# Reading a nanobody interface on a phage tail assembly chaperone, swap by swap

The target is a phage tail assembly chaperone from Thalassolituus, possibly one domain of a longer chain. The binder is a nanobody of 118 residues. Both chains are numbered sequentially, so the positions below don't follow an antibody scheme.

Target: MNALCKNPKYNANGSIDVDVNHPIHGWIPFTASPTDTESHGLLIYQAAVSGAYGDVAPYIKSQEEIMSEVLAERDRRVYSIDQVAMNPIRWGALTDEEKAAMSEARDSLLAIEQQAGFPENIIWPDMPVNI

Starting nanobody: QVQLVESGGGLVQAGGSLRLSCAASRSISSFLFIGWYRQAPGKQRELVADIIFRDITGYADSVKGRFTIARDNAKNTAYLQMNSLKPEDTAVYYCNAVYPLANGEELWGQGTQVTVSS

Co-folded model of the target and the binder:
């Protein structure tokens, strides 16, 4: 007896794509969601998560999506550094060692695209102060 | 136990209409597929109409434009509206559903006779 579903894969939003075996139409695509208004969608989602259709393949981000996320995180970290550096009271409270580490982290962030592992394997610089 | 119970069959003259009902003992929104099959004497059972997932409908070529499948989740009932009936539509009509257990449980009703006289 063939399984009802096969090839479960996560989507970006956390729903699961499967192929469903129709007795007349064969395998047809279906997206199961934990918030589906039709209970068959929730039932398939729960069965997939429990392993009934094998391991659910992880969502595979495109290279463009990975790049976008890396650059957004880089921008968030640069912004955090700049908020400290542009505030004379906060900057003035740092030791010379902390200021140098902040500048070095900022330089590393701005050069993030130059890393050999960009965008898939990023070595993030340590953030030298609690931001 | 999930049950499907058909009703609405009967004798009708050619050109007439009937509406078949399939009442489910469980929420109809839990079915992946729900549909109507028919079997005339000496013939193989054939798919007449179905609803796949939420609202994808399909029809056999022989009934397109004449039959309409619908469901009412609030009443746990699927319907087959049969218009412009022909003698060749004479058959036992069966409600069928697939429930999404791990291997898919297929459910059948007992059938309801539709007879179309000329």
């Amino acid at each position: 007896m063939n399984a009802l579903c096969k090839n479960p894969k996560y989507n970006a939003n956390g729903s699961i794509d499967v192929d469903v075996n129709h007795p007349i139409h064969g395998w047809i695509p279906f997206t199961a969601s934990p918030t589906d208004t039709e209970s068959h969608g929730l039932l398939i989602y729960q069965a997939a998560v429990s392993g009934a259709y094998g391991d659910v393949a992880p969502y595979i981000k495109s290279q463009e999506e990975i790049m976008s996320e890396v650059l957004a995180e880089r921008d968030r970290r640069v912004y955090s550094i700049d908020q400290v550096a542009m505030n004379p009271i906060r900057w003035g409270a740092l030791t010379d060692e902390e200021k140098a580490a902040m500048s070095e982290a900022r330089d590393s962030l701005l050069a993030i695209e130059q890393q050999a592992g960009f965008p898939e394997n990023i070595i993030w610089p340590d953030m030298p102060v609690n931001i | 136990q999930v049950q499907l119970v058909e009703s609405g069959g009967g004798l009708v003259q050619a050109g007439g209409s009937l509406r078949l009902s399939c009442a489910a003992s469980r929420s109809i929104s839990s079915f992946l597929f729900i549909g109507w099959y028919r079997q005339a004497p000496g013939k193989q059972r054939e798919l007449v109409a179905d609803i796949i997932f939420r609202d994808i409908t399909g029809y056999a070529d022989s009934v397109k434009g004449r039959f309409t499948i619908a469901r009412d989740n609030a009443k746990n009932t699927a319907y087959l509206q049969m218009n412009s009936l022909k003698p060749e539509d004479t058959a036992v009509y069966y409600c069928n559903a697939v429930y999404p257990l791990a291997n898919g449980e297929e459910l059948w009703g007992q059938g309801t006779q539709v007879t179309v006289s000329s």

Nothing here was measured in a lab: the structures are computed, and each swap's effect is called from a structure prediction model's confidence in the interface.

The site on the target mixes greasy and charged patches. Val20, Ile28, Pro29 and Phe30 lie on strands, and His22, Pro23, Ile24 and His25 form a loop beside them. Asp36 and Glu38 add negative charge just before a helix carrying Ser39, His40, Leu43 and Ile44. The N-terminal residues Met1 to Leu4 complete the surface.

In the starting model, the binder's CDR1 runs along Ser39 and His40, CDR2 covers the strands and reaches Asp36, and CDR3 leans on the helix. Each trial changes the best design so far, called the baseline.

## 1. Ile52Met + Asn103Tyr

Ile52, in CDR2, sits against the target's His22, His25 and Ile28. Asn103, in CDR3, only grazes Met1 to Leu4.

Assuming the binder acquires Ile52Met + Asn103Tyr, the complex with the target is predicted to be less stable. The baseline stays as it was.

Neither new side chain can be placed reliably, so the contacts don't explain the drop or say which swap causes it. Met is greasy like Ile but more flexible, which may suit this spot less well.

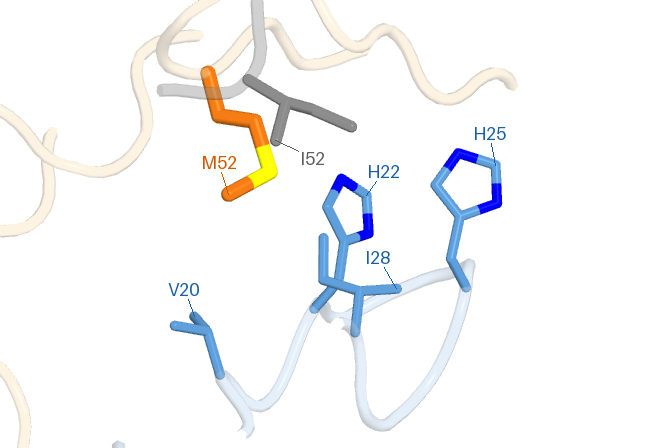
Close-up of Ile52Met with the target's Val20, His22, His25 and Ile28; the old side chain is gray, the new one orange and the target's residues blue. Throughout, dashed lines are the polar contacts of just the one model drawn; the description keeps to bonds found in a majority of the models.

## 2. Leu32Glu + Gly104Leu

Leu32, in CDR1, nestles among the target's Leu4, His40 and Ile44. Gly104, in CDR3, just brushes Leu4.

Record for Leu32Glu + Gly104Leu. Predicted outcome: large loss of affinity. Neither swap is kept.

The model gives no dependable position for either new residue. A plausible reason is that Glu32 brings a negative charge to a place lined by greasy Leu4 and Ile44, though Gly104Leu may share the blame.

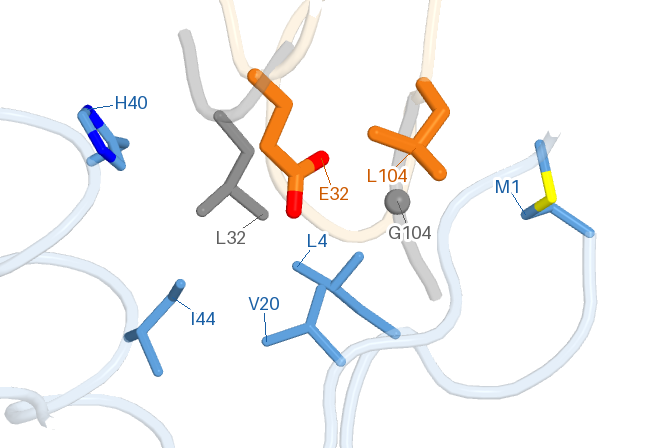
Close-up of Leu32Glu + Gly104Leu with the target's Met1, Leu4, Val20, His40 and Ile44.

## 3. Phe33Ser

Phe33, in CDR1, spreads its ring over the target's Val20, Asn21, His22, Pro23 and Ile28.

Following Phe33Ser, the target is predicted to be bound better than by the baseline, by a clear margin. Ser33 is carried forward.

Ser33 touches only His22, but also hydrogen-bonds to it. Elsewhere, Ser29's side chain gains a hydrogen bond to the backbone of Ser39 and Phe53 now meets His40, while Leu32 lets go of His40 and Ile44 and Leu47 lets go of Ile24. The likely reason is that a small polar side chain suits His22 better than a large greasy one.

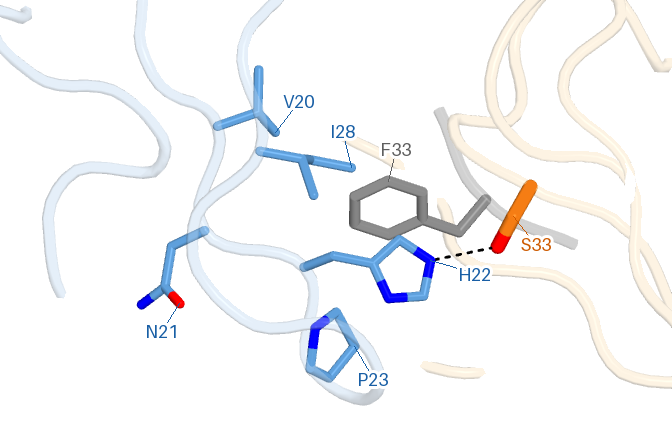
Close-up of Phe33Ser with the target's Val20, Asn21, His22, Pro23 and Ile28.

## 4. Ile52Phe + Asn103Asp

In the new baseline, Ile52 rests on the target's His25, and Asn103 has only a glancing contact with Met1.

Ile52Phe + Asn103Asp is likely a serious setback, by the model's prediction. Both positions keep their baseline residues.

Neither Phe52 nor Asp103 settles into a trustworthy position, so the contacts can't divide the blame. Phe is bulkier than Ile and may not fit where Ile52 does.

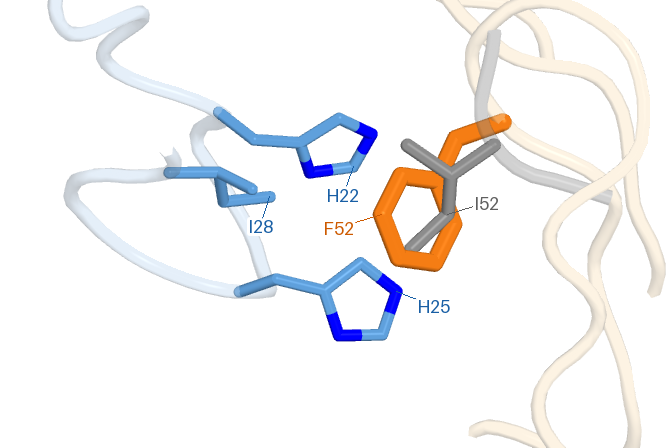
Close-up of Ile52Phe with the target's His22, His25 and Ile28.

## 5. Ser33Trp + Asn103Arg

Ser33 hydrogen-bonds to the target's His22 and rests against it. Asn103 still only skims Met1.

Assuming the binder acquires Ser33Trp + Asn103Arg, the complex is predicted to be less stable than the baseline, which stands.

Trp33 covers Val20, His22 and Pro23, and Arg103 lies on Met1. Leu32 regains His40 and Ile44 but leaves Val20, Ser30's backbone gains a hydrogen bond to Ser39, Ser29's side chain loses its bond to the Ser39 backbone, and Tyr37 loses Ile24. The added greasy contact probably doesn't repay the lost Ser33 hydrogen bond, though Asn103Arg isn't tested separately.

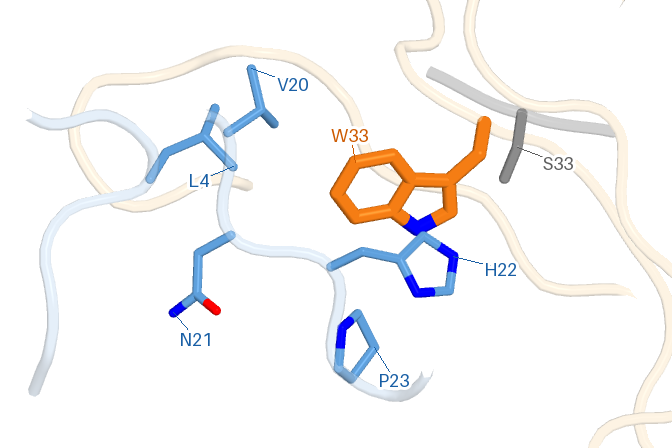
Close-up of Ser33Trp with the target's Leu4, Val20, Asn21, His22 and Pro23.

## 6. Ser29Asp + Tyr99Asp

Ser29, in CDR1, is richly connected. It touches the target's Glu38, its backbone bonds with the backbones of Ser39 and His40 and with His40's side chain, and its own side chain bonds with Ser39, both side chain and backbone. Tyr99, in CDR3, has no lasting contact in the baseline.

Record for Ser29Asp + Tyr99Asp. Predicted outcome: clear gain of affinity. Both swaps join the baseline.

Asp29 keeps every one of those contacts, though its negative charge now sits near that of Glu38. Asp99 touches nothing steadily. Asn103's side chain gains hydrogen bonds to the backbones of Asn2 and Leu4, which may account for some of the gain. The contacts don't show which swap matters.

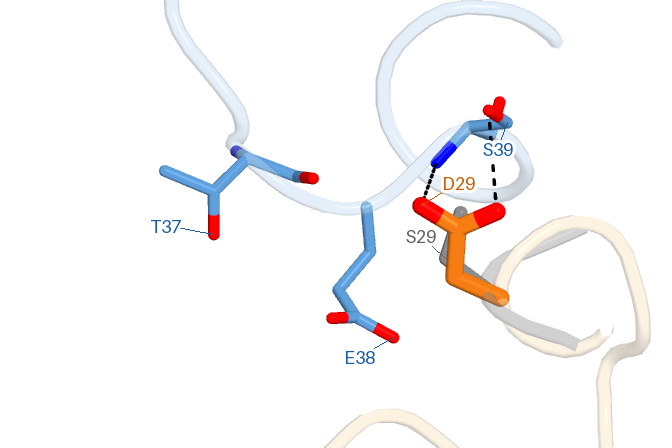
Close-up of Ser29Asp with the target's Thr37, Glu38 and Ser39.

## 7. Glu106Met

Glu106, late in CDR3, lies against the target's Pro23.

Following Glu106Met, the target is predicted to be bound about as well as by the baseline. Glu106 stays.

Met106 reaches both Pro23 and Ile24, while Ser33 loses its packing against His22. A greasy side chain suits Pro23 and Ile24, but that small benefit may be offset by the loss at Ser33.

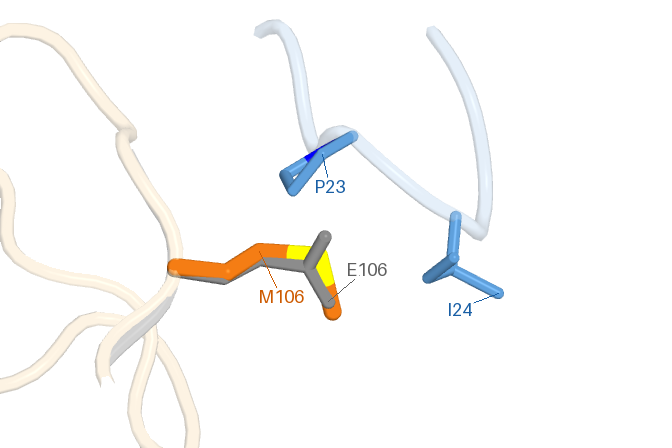
Close-up of Glu106Met with the target's Pro23 and Ile24.

## 8. Phe53Trp + Arg54Thr

Phe53, in CDR2, covers the target's Val20, Ile28, Phe30 and His40. Next to it, Arg54 forms a salt bridge with Asp36 and lies along Glu38.

Phe53Trp + Arg54Thr is likely a severe setback, according to the prediction. The baseline keeps Phe53 and Arg54.

Neither replacement has a reliable position. Thr54 carries no positive charge to offer Asp36 and Glu38, which probably hurts, but Trp53 could be equally responsible.

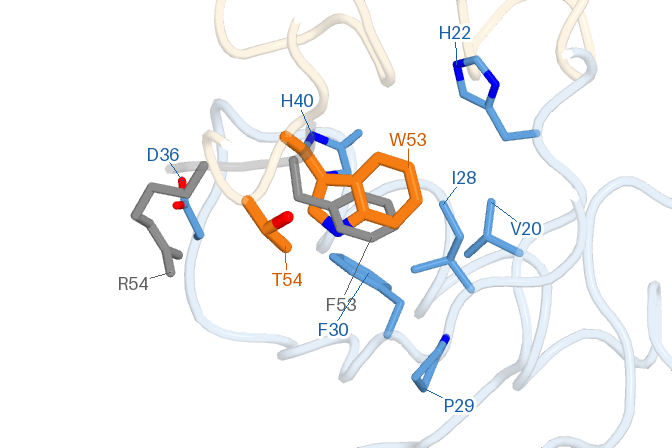
Close-up of Phe53Trp + Arg54Thr with the target's Val20, His22, Ile28, Pro29, Phe30, Asp36 and His40.

## 9. Ile52Val + Val98Ile

Ile52 rests on the target's His25. Val98, in CDR3, sits against His22 and Pro23.

Assuming the binder acquires Ile52Val + Val98Ile, the complex with the target is predicted to be less stable. Neither swap is adopted.

Ile98 touches the same two residues as Val98. Val52 manages only light contact with His22, His25 and Ile28. Asp29 now meets Ser39, and Ser33 no longer packs against His22. The smaller Val52 probably fills its place less well, though the pair was tested only together.

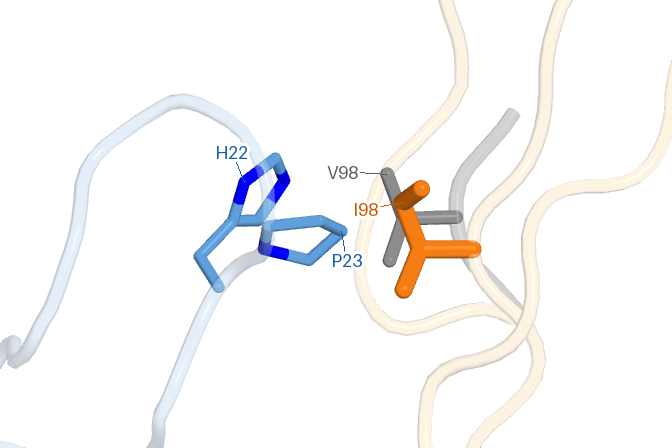
Close-up of Val98Ile with the target's His22 and Pro23.

## 10. Ser33Arg + Val98Tyr

Both baseline residues meet the target's His22: Ser33 through a hydrogen bond and close contact, Val98 by packing there and on Pro23.

Record for Ser33Arg + Val98Tyr. Predicted outcome: large loss of affinity. Ser33 and Val98 remain.

No dependable position emerges for either new side chain. Both are much larger than what they replace, so crowding around His22 is a reasonable guess, with the blame undivided.

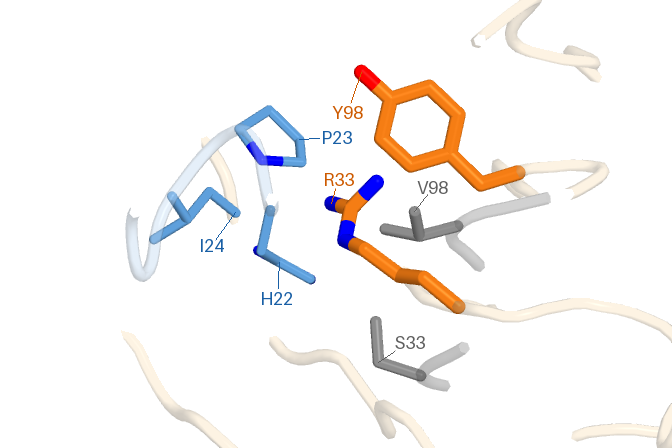
Close-up of Ser33Arg + Val98Tyr with the target's His22, Pro23 and Ile24.

## 11. Phe31Tyr + Phe53Val

Phe31, in CDR1, hydrogen-bonds to the target's His40 through its backbone. Phe53 covers Val20, Ile28, Phe30 and His40.

Following Phe31Tyr + Phe53Val, the target is predicted to be bound far worse than by the baseline, which is unchanged.

Tyr31 keeps the backbone bond, but Val53 retains only Phe30. Arg54 gains contact with Phe30 and a side-chain hydrogen bond to the backbone of Thr31. Asp29 moves from Glu38 to Ser39, and Asn73 loses its hydrogen bond to Glu38. Val's smaller greasy surface likely explains part of the loss; Tyr31's share is unknown.

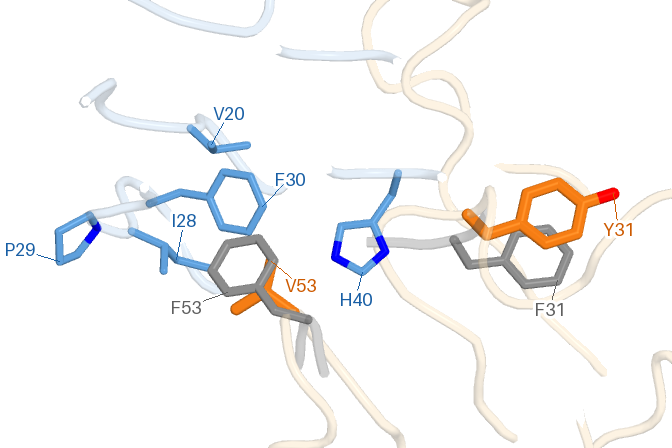
Close-up of Phe31Tyr + Phe53Val with the target's Val20, Ile28, Pro29, Phe30 and His40.

## 12. Phe31Asn

Phe31's one listed contact is its backbone hydrogen bond to the target's His40.

Phe31Asn is likely a major setback, as the model predicts it. Phe31 stays.

This swap stands alone, so the loss belongs to position 31. Asn31 has no trustworthy position, and a backbone bond doesn't explain why the side chain matters so much. Perhaps the large aromatic ring is needed here, and small, polar Asn can't replace it.

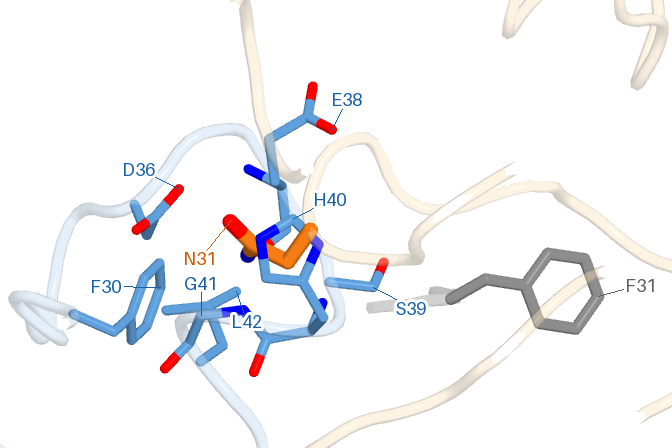
Close-up of Phe31Asn, the variant laid onto the earlier design's pose, with the target's Phe30, Asp36, Glu38, Ser39, His40, Gly41 and Leu42.

## 13. Ser30Glu + Arg54Asp

Ser30, in CDR1, lightly grazes the target's Ser39 and His40. Arg54 pairs with Asp36 and lies along Glu38.

Assuming the binder acquires Ser30Glu + Arg54Asp, the complex is predicted to be less stable. The baseline holds.

Glu30 settles against Ser39, Asp29 also reaches Ser39, and Glu106 reaches Ile24. Asp54 still touches Glu38, but the salt bridge to Asp36 is gone. Putting negative charge beside negative charge is the probable cost, though Ser30Glu can't be cleared.

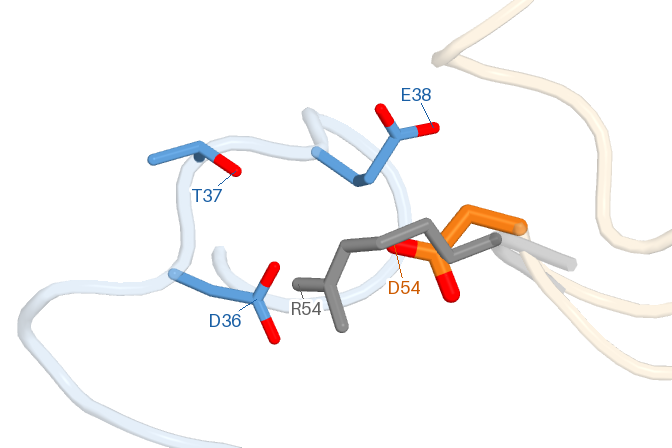
Close-up of Arg54Asp with the target's Asp36, Thr37 and Glu38.

## 14. Arg54Lys + Leu101Ile

Arg54 holds its salt bridge with the target's Asp36 and its contact with Glu38. Leu101, in CDR3, leans on Leu43.

Record for Arg54Lys + Leu101Ile. Predicted outcome: essentially no change in affinity. The baseline residues stay.

Lys54 keeps Glu38 but not the salt bridge to Asp36, and Ile101 still meets Leu43. Both swaps preserve character, positive for positive and greasy for greasy, which probably explains the tie.

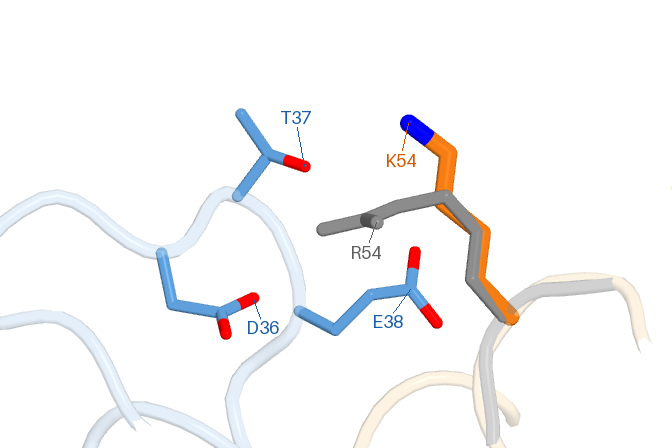
Close-up of Arg54Lys with the target's Asp36, Thr37 and Glu38.

## 15. Phe31Met + Ser33Leu

Phe31 offers its backbone bond to the target's His40, and Ser33 its hydrogen bond to His22.

Following Phe31Met + Ser33Leu, the target is predicted to be bound much worse than by the baseline. Neither swap is kept.

Neither new side chain is placed with any certainty. Leu33 can't make a side-chain hydrogen bond to His22, and Met31 lacks an aromatic ring; either could contribute.

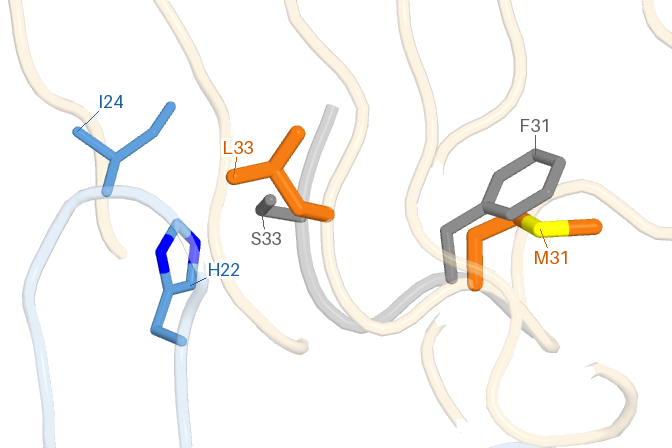
Close-up of Phe31Met + Ser33Leu with the target's His22 and Ile24.

## 16. Asp29Ser + Leu101Gly

Asp29 bonds with the target's Ser39 and His40 and lies near Glu38, whose negative charge it shares. Leu101 rests on Leu43.

Asp29Ser + Leu101Gly is likely a wash, in the model's prediction. The baseline keeps Asp29 and Leu101.

Ser29 retains all of Asp29's bonds without the neighboring like charges. Gly101 only skims Leu43, while Pro100 gains contact with His40. Since both Ser and Asp can bond with Ser39, the near tie is unsurprising.

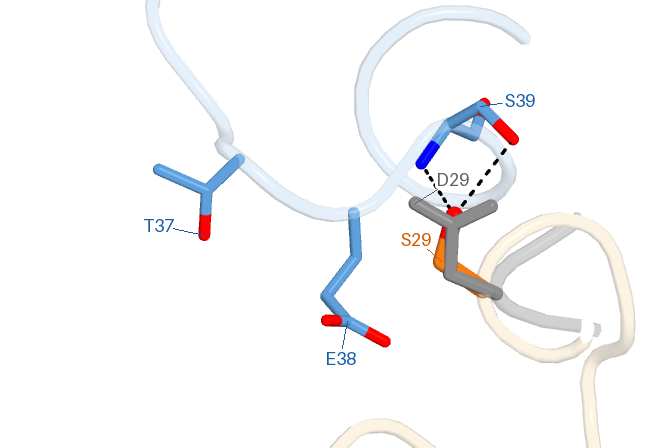
Close-up of Asp29Ser with the target's Thr37, Glu38 and Ser39.

## The final design

The overall best is the baseline set in trial 6: the starting nanobody with Phe33Ser, Ser29Asp and Tyr99Asp. It is predicted to bind far better than the start, with moderate confidence in the modelled interface.

Final nanobody: QVQLVESGGGLVQAGGSLRLSCAASRSIDSFLSIGWYRQAPGKQRELVADIIFRDITGYADSVKGRFTIARDNAKNTAYLQMNSLKPEDTAVYYCNAVDPLANGEELWGQGTQVTVSS

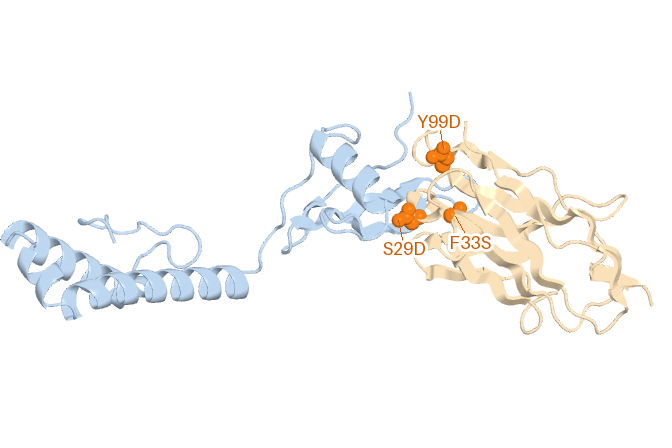
The whole final complex, with the target pale blue, the binder pale orange and the side chains that differ from the start as orange spheres.

## What this target wants from a binder

The predictions favor a small, hydrogen-bonding side chain at position 33, facing the target's His22. Ser beats Phe there on its own, and the trials with Trp, Arg or Leu all fall behind, though each had a partner swap.

They also favor Phe at 31, where Asn alone is very costly even though the contacts don't say why. Phe at 53 looks valuable against Val20, Ile28 and Phe30, and Ile at 52 beside His25, but every swap at those two positions came with another. Greasy Leu32 likewise seems preferable to an acid near Leu4.

Position 54 should probably stay positive, facing Asp36 and Glu38: Lys is tolerated, while the trials with Thr and Asp lose ground. At 29, a side chain that can bond with Ser39 appears to be enough, whether Ser or Asp. Positions 101 and 106 look forgiving.

What to avoid, on these predictions, is bulk at 33, lost aromatic surface at 31 and 53, and negative charge at 54.